# Substitutions in a minibinder against a DUF1330 domain-containing protein

The target is a DUF1330 domain-containing protein from an Acidimicrobiaceae bacterium.

Target sequence: MVAVYFVIVDSEINDPEGLESVSDSLAEMVRAHGGKYLIRGGPIEPKGGDLAVNRMAVVEFESMDQVTALFEVDAFVELREQRSRLADTSAFVVEGV

Starting binder: SEQEEFDRRLVASLAKSIEAAKREGDKETARSFQLVLGKLMEENPGIAQAAIEYMLEEAAREQ

Computed backbone of the complex, before any changes:
Amino acid sequence: MVAVYFVIVDSEINDPEGLESVSDSLAEMVRAHGGKYLIRGGPIEPKGGDLAVNRMAVVEFESMDQVTALFEVDAFVELREQRSRLADTSAFVVEGV
Amino acid sequence: SEQEEFDRRLVASLAKSIEAAKREGDKETARSFQLVLGKLMEENPGIAQAAIEYMLEEAAREQ
Repeated sequence: MVAVYFVIVDSEINDPEGLESVSDSLAEMVRAHGGKYLIRGGPIEPKGGDLAVNRMAVVEFESMDQVTALFEVDAFVELREQRSRLADTSAFVVEGV
Repeated sequence: SEQEEFDRRLVASLAKSIEAAKREGDKETARSFQLVLGKLMEENPGIAQAAIEYMLEEAAREQ
């Protein structure tokens, strides 16, 4: 069984307080679908390169099926749309080793 | 307004998710999404108003 990681990277944050509020609601939905936060907004020490990362989260799921189920929840998608207005965000899902 | 329409859509989506979780016997998911809705209502008067409107419309439909 291969773990799956949902990764969120915020490069420009337009509304820090709003971002945290909507992110709290999203985190509740993530946890209800079996997601475990390994990283959530911790301090970032740059080690080089041009990637601008102001906030990062990493969520571990036991399977891609859990991720698929979460992304099919309309409320989750809609809150992610709201979140996208508060920061410039890149997100992706990747299988682990 | 665009914000009012968004608020109504979000409330409807949350309510549908809660109802689906209850039908599937998934009490943990239902409770978790109920907490999300409650917090949003506390923080956002527009969402609170949309939630009241949703509940009234559902009550009328069940008659």

All structures and effects on binding here are computed predictions, not measurements.

## Ser13Ala

Let's talk about Ser13Ala. It is predicted to hurt binding. In the binder's first helix, Ser13 rests against target Asp74 and Ala75 and hydrogen-bonds to target Glu78. The alanine candidate cannot be placed reliably, perhaps because it lacks the hydroxyl for that bond. Serine stays.

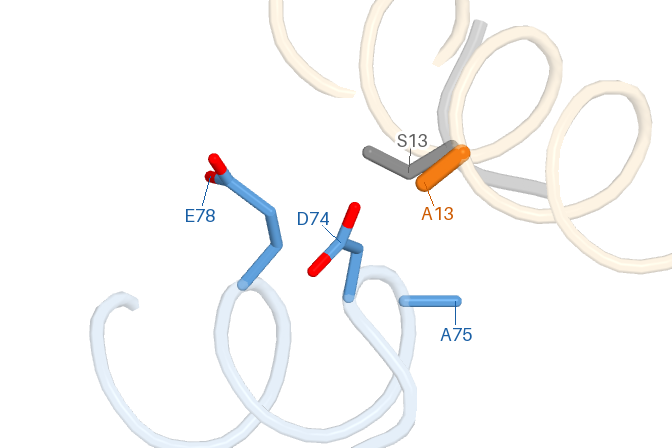
Ser13Ala, with the old side chain gray, the new one orange, and target Asp74, Ala75 and Glu78 blue. The close-ups each come from a single predicted structure, whose polar contacts are dashed; some don't hold up in repeat predictions, and the text doesn't count them.

## Leu35Arg

Status of Leu35Arg: predicted affinity is greatly improved. Leu35, in the binder's second helix, only grazes target Glu28, whereas arginine forms a salt bridge with it. A positive charge probably suits this acidic neighbor better than a hydrocarbon does. This becomes the best design so far.

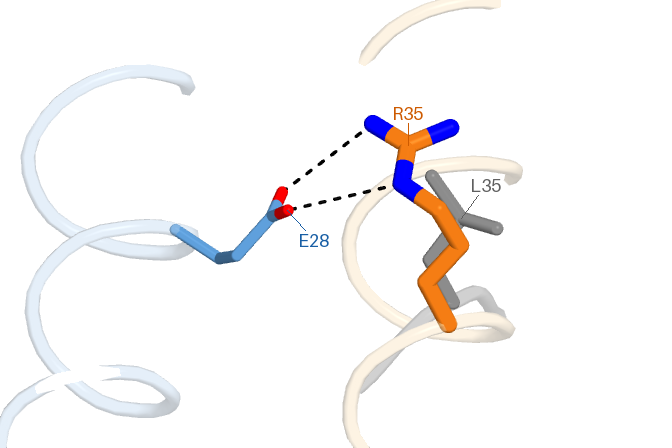
Leu35Arg beside target Glu28.

## Lys16Arg

With Lys16Arg, the binder is expected to bind about as before. Its first-helix lysine has no lasting target contact, while arginine makes a salt bridge to target Asp74. An added bridge need not bring a gain, and lysine stays.

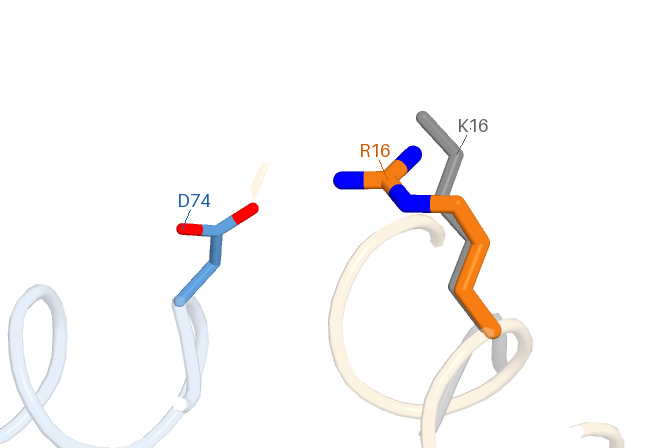
Lys16Arg beside target Asp74.

## Ser32Phe + Glu43Met

On trying Ser32Phe + Glu43Met, modelled binding drops sharply. In the binder's second helix, Ser32 brushes target Glu28 and Ala32, and Glu43 hydrogen-bonds to target Ser21. The candidate has no dependable placement and is discarded. Crowding by the ring or loss of the hydrogen bond could be responsible.

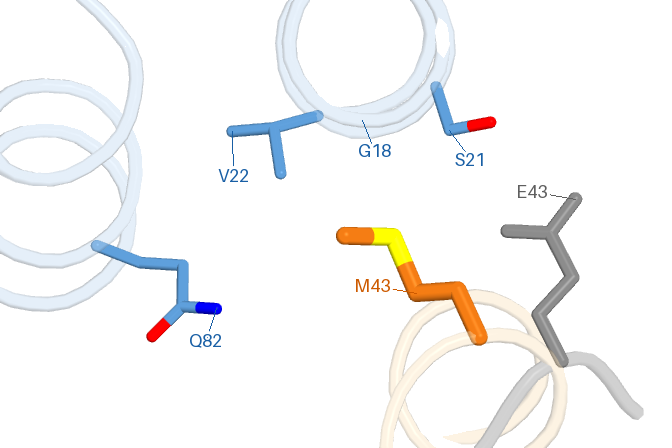
Glu43Met with target Gly18, Ser21, Val22 and Gln82.

## Glu43Asn

For the binder carrying Glu43Asn, predicted association is strongly disfavored relative to the best design so far. Asparagine keeps the hydrogen bond to target Ser21, but binder Lys39 loses its salt bridge to target Asp24. The shorter side chain may change how the helix sits. Glutamate stays.

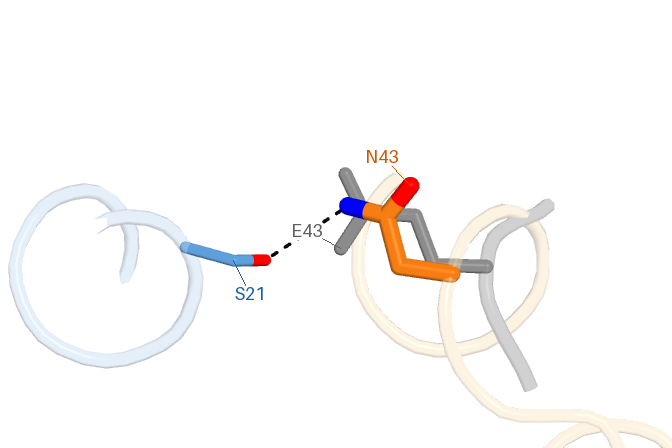
Glu43Asn beside target Ser21.

## Lys39Glu

The Lys39Glu candidate is one to drop, as it is predicted to bind far worse. Binder Lys39, in the second helix, pairs with target Asp24. Reversing its charge leaves no convincing complex, plausibly because two carboxylates now repel each other.

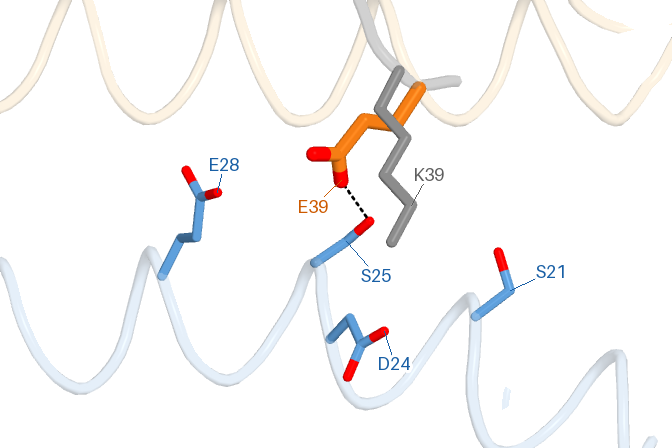
Lys39Glu with target Ser21, Asp24, Ser25 and Glu28.

## Phe6Leu

Let's talk about Phe6Leu. It helps predicted binding and is carried forward. In the binder's first helix, Phe6 lies against target Glu78 and Gln82. Leucine instead meets target Glu81 and Arg85, with a backbone hydrogen bond to Gln82.

Binder Glu2 gains a salt bridge to target Arg85, and binder Gln3 and Asp7 gain hydrogen bonds to target Gln82. The smaller side chain may let this end of the helix settle closer. That apparently outweighs the contacts lost between binder Leu10 and target Ala75, binder Phe33 and target His33, and the binder's Ser13 hydroxyl and target Glu78.

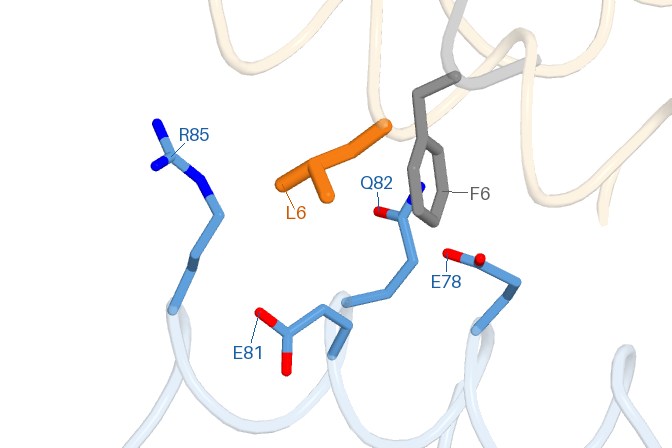
Phe6Leu with target Glu78, Glu81, Gln82 and Arg85.

## Arg9Tyr + Phe33Trp

Status of Arg9Tyr + Phe33Trp: computed affinity is greatly diminished. Binder Arg9, in the first helix, lies along target Glu78 and forms a salt bridge with it. Binder Phe33, in the second, sits against hydrophobic target Met29 and Val73. Lost charge or excess bulk could explain why the candidate finds no clear placement. Neither substitution is kept.

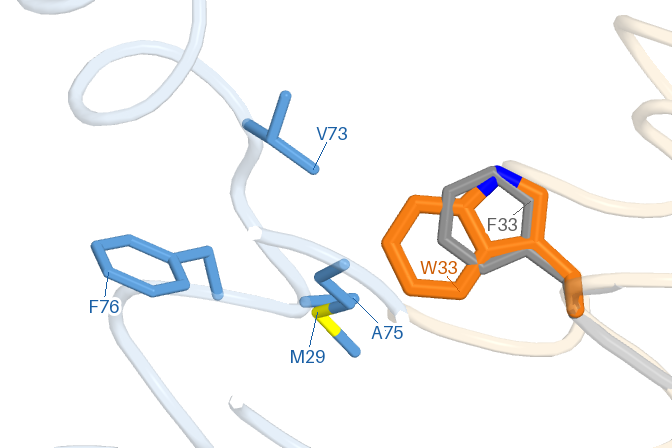
Phe33Trp laid onto the earlier design's pose, with target Met29, Val73, Ala75 and Phe76.

## Arg9Tyr + Glu43Ser

With Arg9Tyr + Glu43Ser, the binder is expected to bind far less avidly. Tyrosine cannot replace the salt bridge to target Glu78, and serine may be too short to reach target Ser21. The modelled complex is too uncertain to separate these effects, and the pair is rejected.

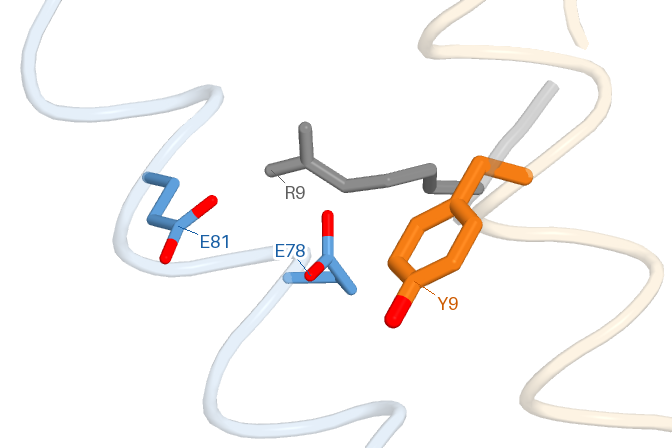
Arg9Tyr with target Glu78 and Glu81.

## Ser13Asn + Glu43Asp

On trying Ser13Asn + Glu43Asp, modelled binding falls steeply. Asparagine still touches target Asp74 and Ala75, and aspartate keeps the hydrogen bond to target Ser21 while nestling against it. Binder Ser32 and Val36 even gain packing. The contacts do not explain the loss, and the pair is set aside.

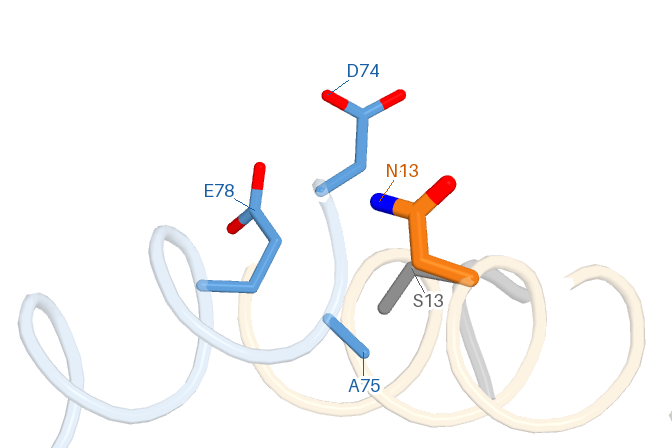
Ser13Asn with target Asp74, Ala75 and Glu78.

## Arg9Lys + Leu10Met

For the binder carrying Arg9Lys + Leu10Met, predicted association is strongly disfavored. Binder Arg9 pairs with target Glu78, while its neighbor Leu10 fits against target Glu78, Leu79 and Gln82. Charge and hydrophobicity are preserved, yet no reliable complex emerges, suggesting that shape matters at one or both positions. Both original residues stay.

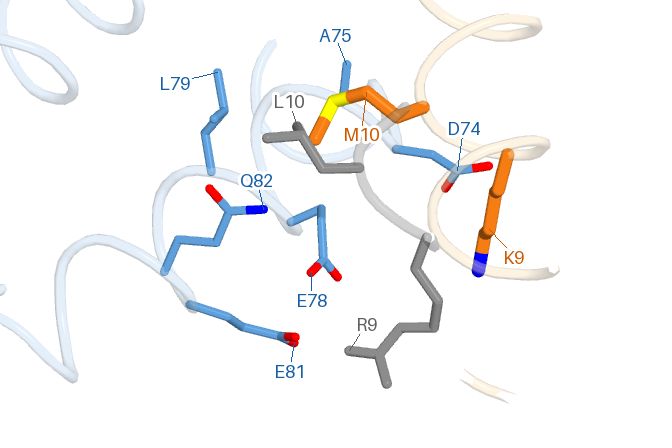
Arg9Lys + Leu10Met with target residues including Glu78, Leu79 and Gln82.

## Leu6Ala + Arg9Gly

The Leu6Ala + Arg9Gly candidate is dropped, with far weaker predicted binding. It trims the side chain touching target Glu81 and Arg85 and removes the one paired with target Glu78. Glycine also tends to destabilize helices. Any of these could leave the binder without a settled position.

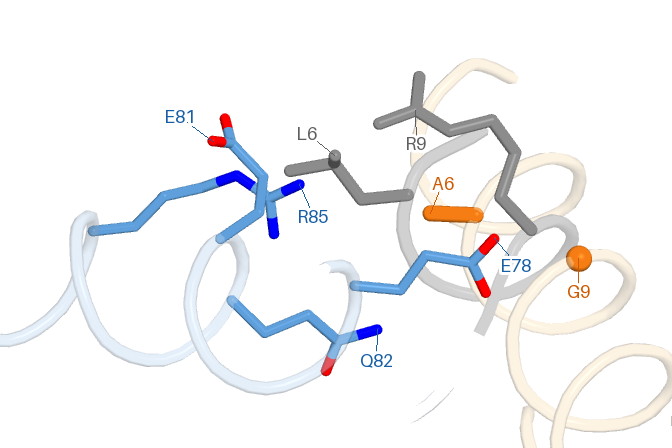
Leu6Ala + Arg9Gly with target Glu78, Glu81, Gln82 and Arg85.

## Thr29Ile + Gln34Glu

Let's talk about Thr29Ile + Gln34Glu. The pair helps predicted binding and is kept. Neither original residue, both in the binder's second helix, holds a stable target contact. Isoleucine now skims target Ala32 and His33, while glutamate remains unengaged.

Nearby, binder Ser32 gains packing against target Glu28, and binder Phe33 against target His33 and Ala75. The benefit may come from better seating of the helix, but neither substitution can be credited alone.

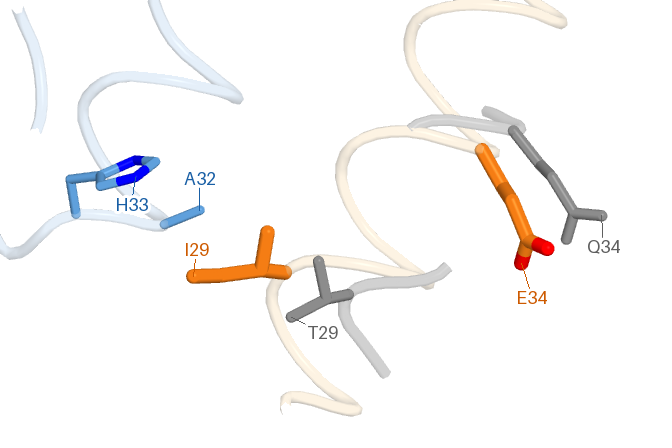
Thr29Ile + Gln34Glu with target Ala32 and His33.

## Leu14Gln

Status of Leu14Gln: predicted affinity is much reduced. In the binder's first helix, Leu14 contacts target Met29 and Ala75, whereas glutamine retains only Ala75. A polar amide is probably a poor match for this hydrophobic patch, and leucine stays.

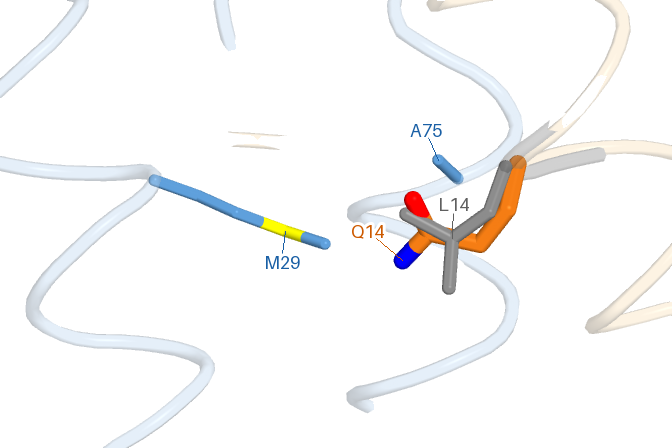
Leu14Gln with target Met29 and Ala75.

## Ser13Ala + Ser32Val

With Ser13Ala + Ser32Val, the binder is expected to bind more avidly, and both are carried forward. Alanine preserves the packing against target Asp74 and Ala75. Valine gives up a hydrogen bond to target Glu28 but lies against both Glu28 and target Ala32. Binder Arg35 loses its packing against that glutamate.

Ser13Ala alone is unfavorable in the starting design, where serine hydrogen-bonds to target Glu78. That bond is already absent here, so alanine may now cost less, or valine may compensate for it.

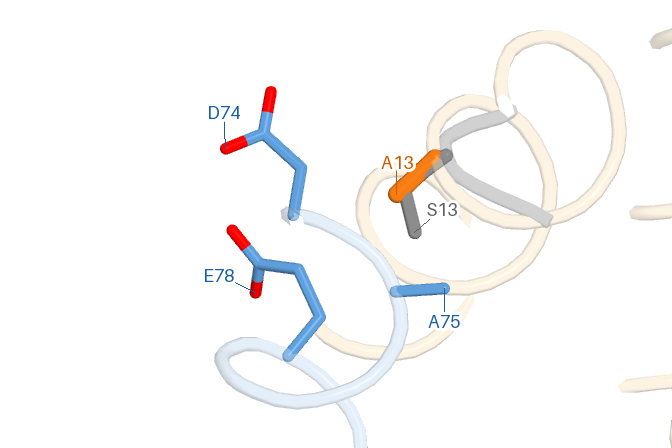
Ser13Ala with target Asp74, Ala75 and Glu78.

## Lys39Val

On trying Lys39Val, modelled binding drops heavily. Binder Lys39 by now forms its salt bridge with target Glu28, while valine makes no lasting contact. The binder shifts, and its Gln3 loses a hydrogen bond to target Arg85. Together with Lys39Glu, this suggests that a positive charge here helps anchor the binder. Lysine stays.

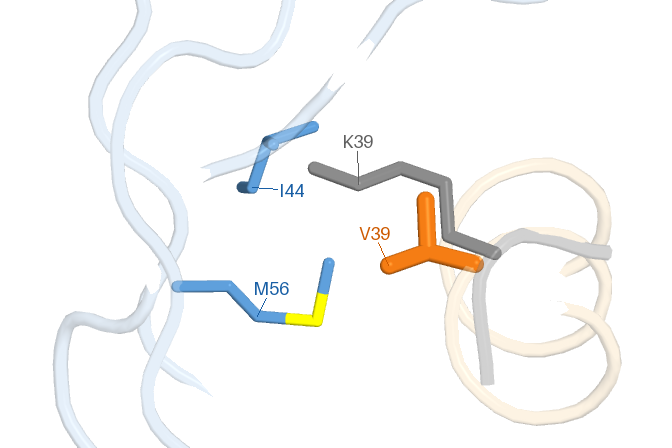
Lys39Val, with the old binder laid onto the new pose, and target Ile44 and Met56.

## Arg35Gln

For the binder carrying Arg35Gln, predicted association is on par with the best design so far. Glutamine gives up the salt bridge to target Glu28, and binder Val36 loses contact with the same residue. Binder Lys39 also pairs with Glu28 in the best design so far, which may make arginine dispensable. Alternatively, the earlier gain may partly reflect removing leucine. Arginine is retained.

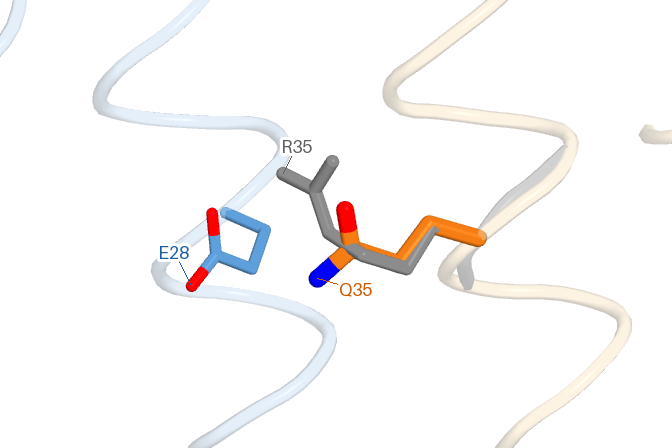
Arg35Gln beside target Glu28.

## Asp7Gln + Ser17Tyr

The Asp7Gln + Ser17Tyr candidate is rejected, as it is predicted to bind far worse. In the binder's first helix, position 7 trades its hydrogen bond to target Gln82 for a glancing touch. Binder Ser17 only brushes target Val73 and Ala75, whereas tyrosine presses against target His33 and Val73 and hydrogen-bonds to the histidine.

Meanwhile, binder Leu6 loses its hold on target Gln82 and Arg85, and binder Phe33 loses target Val73. The new contacts seem not to repay those given up.

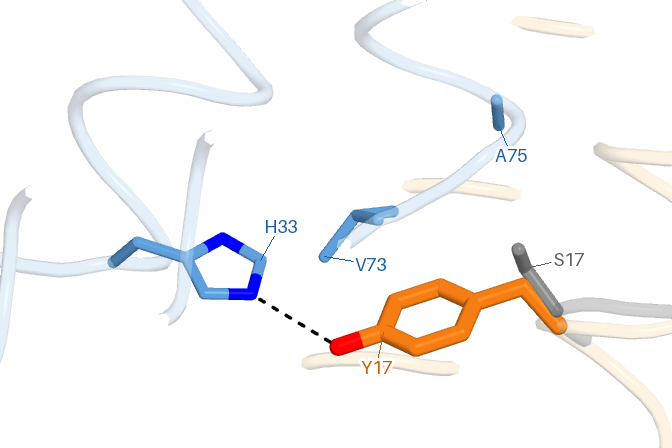
Ser17Tyr with target His33, Val73 and Ala75.

## Leu6Phe

Let's talk about Leu6Phe. This reversal greatly hurts predicted binding. The ring contacts target Glu78, Glu81 and Gln82, but lacks leucine's contact with target Arg85 and the backbone hydrogen bond. Although binder Arg9 gains a salt bridge to target Glu81, binder Gln3 and Asp7 lose their hydrogen bonds to target Gln82, and binder Leu10 its packing there. Leucine stays, and again appears to leave room for this network.

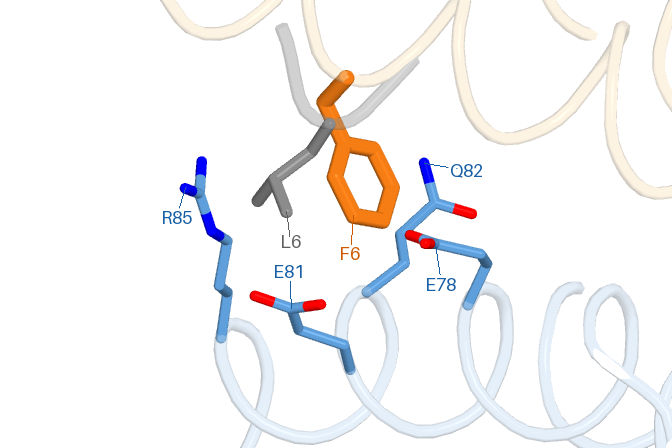
Leu6Phe with target Glu78, Glu81, Gln82 and Arg85.

## The final design and what the target wants

The best design overall carries Phe6Leu + Ser13Ala + Thr29Ile + Ser32Val + Gln34Glu + Leu35Arg. It is predicted to bind far better than the start, with a confidently modelled interface.

Final binder: SEQEELDRRLVAALAKSIEAAKREGDKEIARVFERVLGKLMEENPGIAQAAIEYMLEEAAREQ

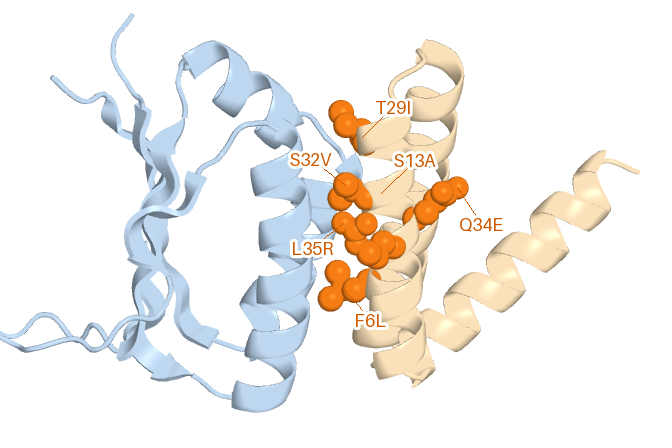
The final complex, with the target pale blue, the binder pale orange, and side chains that differ from the start as orange spheres.

On the binder's first helix, the predictions favor leucine over phenylalanine at position 6, with polar Glu2, Gln3 and Asp7 engaging target Gln82 and Arg85. They also favor hydrophobic Leu14 and a small residue at 13 against target Ala75. Binder Arg9 and Leu10 appear worth preserving against target Glu78 and Leu79, although they are changed only in paired substitutions.

On the binder's second helix, the predictions favor Phe33 against target Met29, His33, Val73 and Ala75, flanked by the binder's compact Val32 and Val36. They favor positive Lys39 facing target Glu28, arginine or glutamine at binder position 35, and glutamate at 43 reaching target Ser21.

The predictions argue against removing the charge at binder position 39, shortening 43, or making 14 polar. Every candidate that introduces a larger aromatic side chain also fares poorly, though only at position 6 is that effect isolated.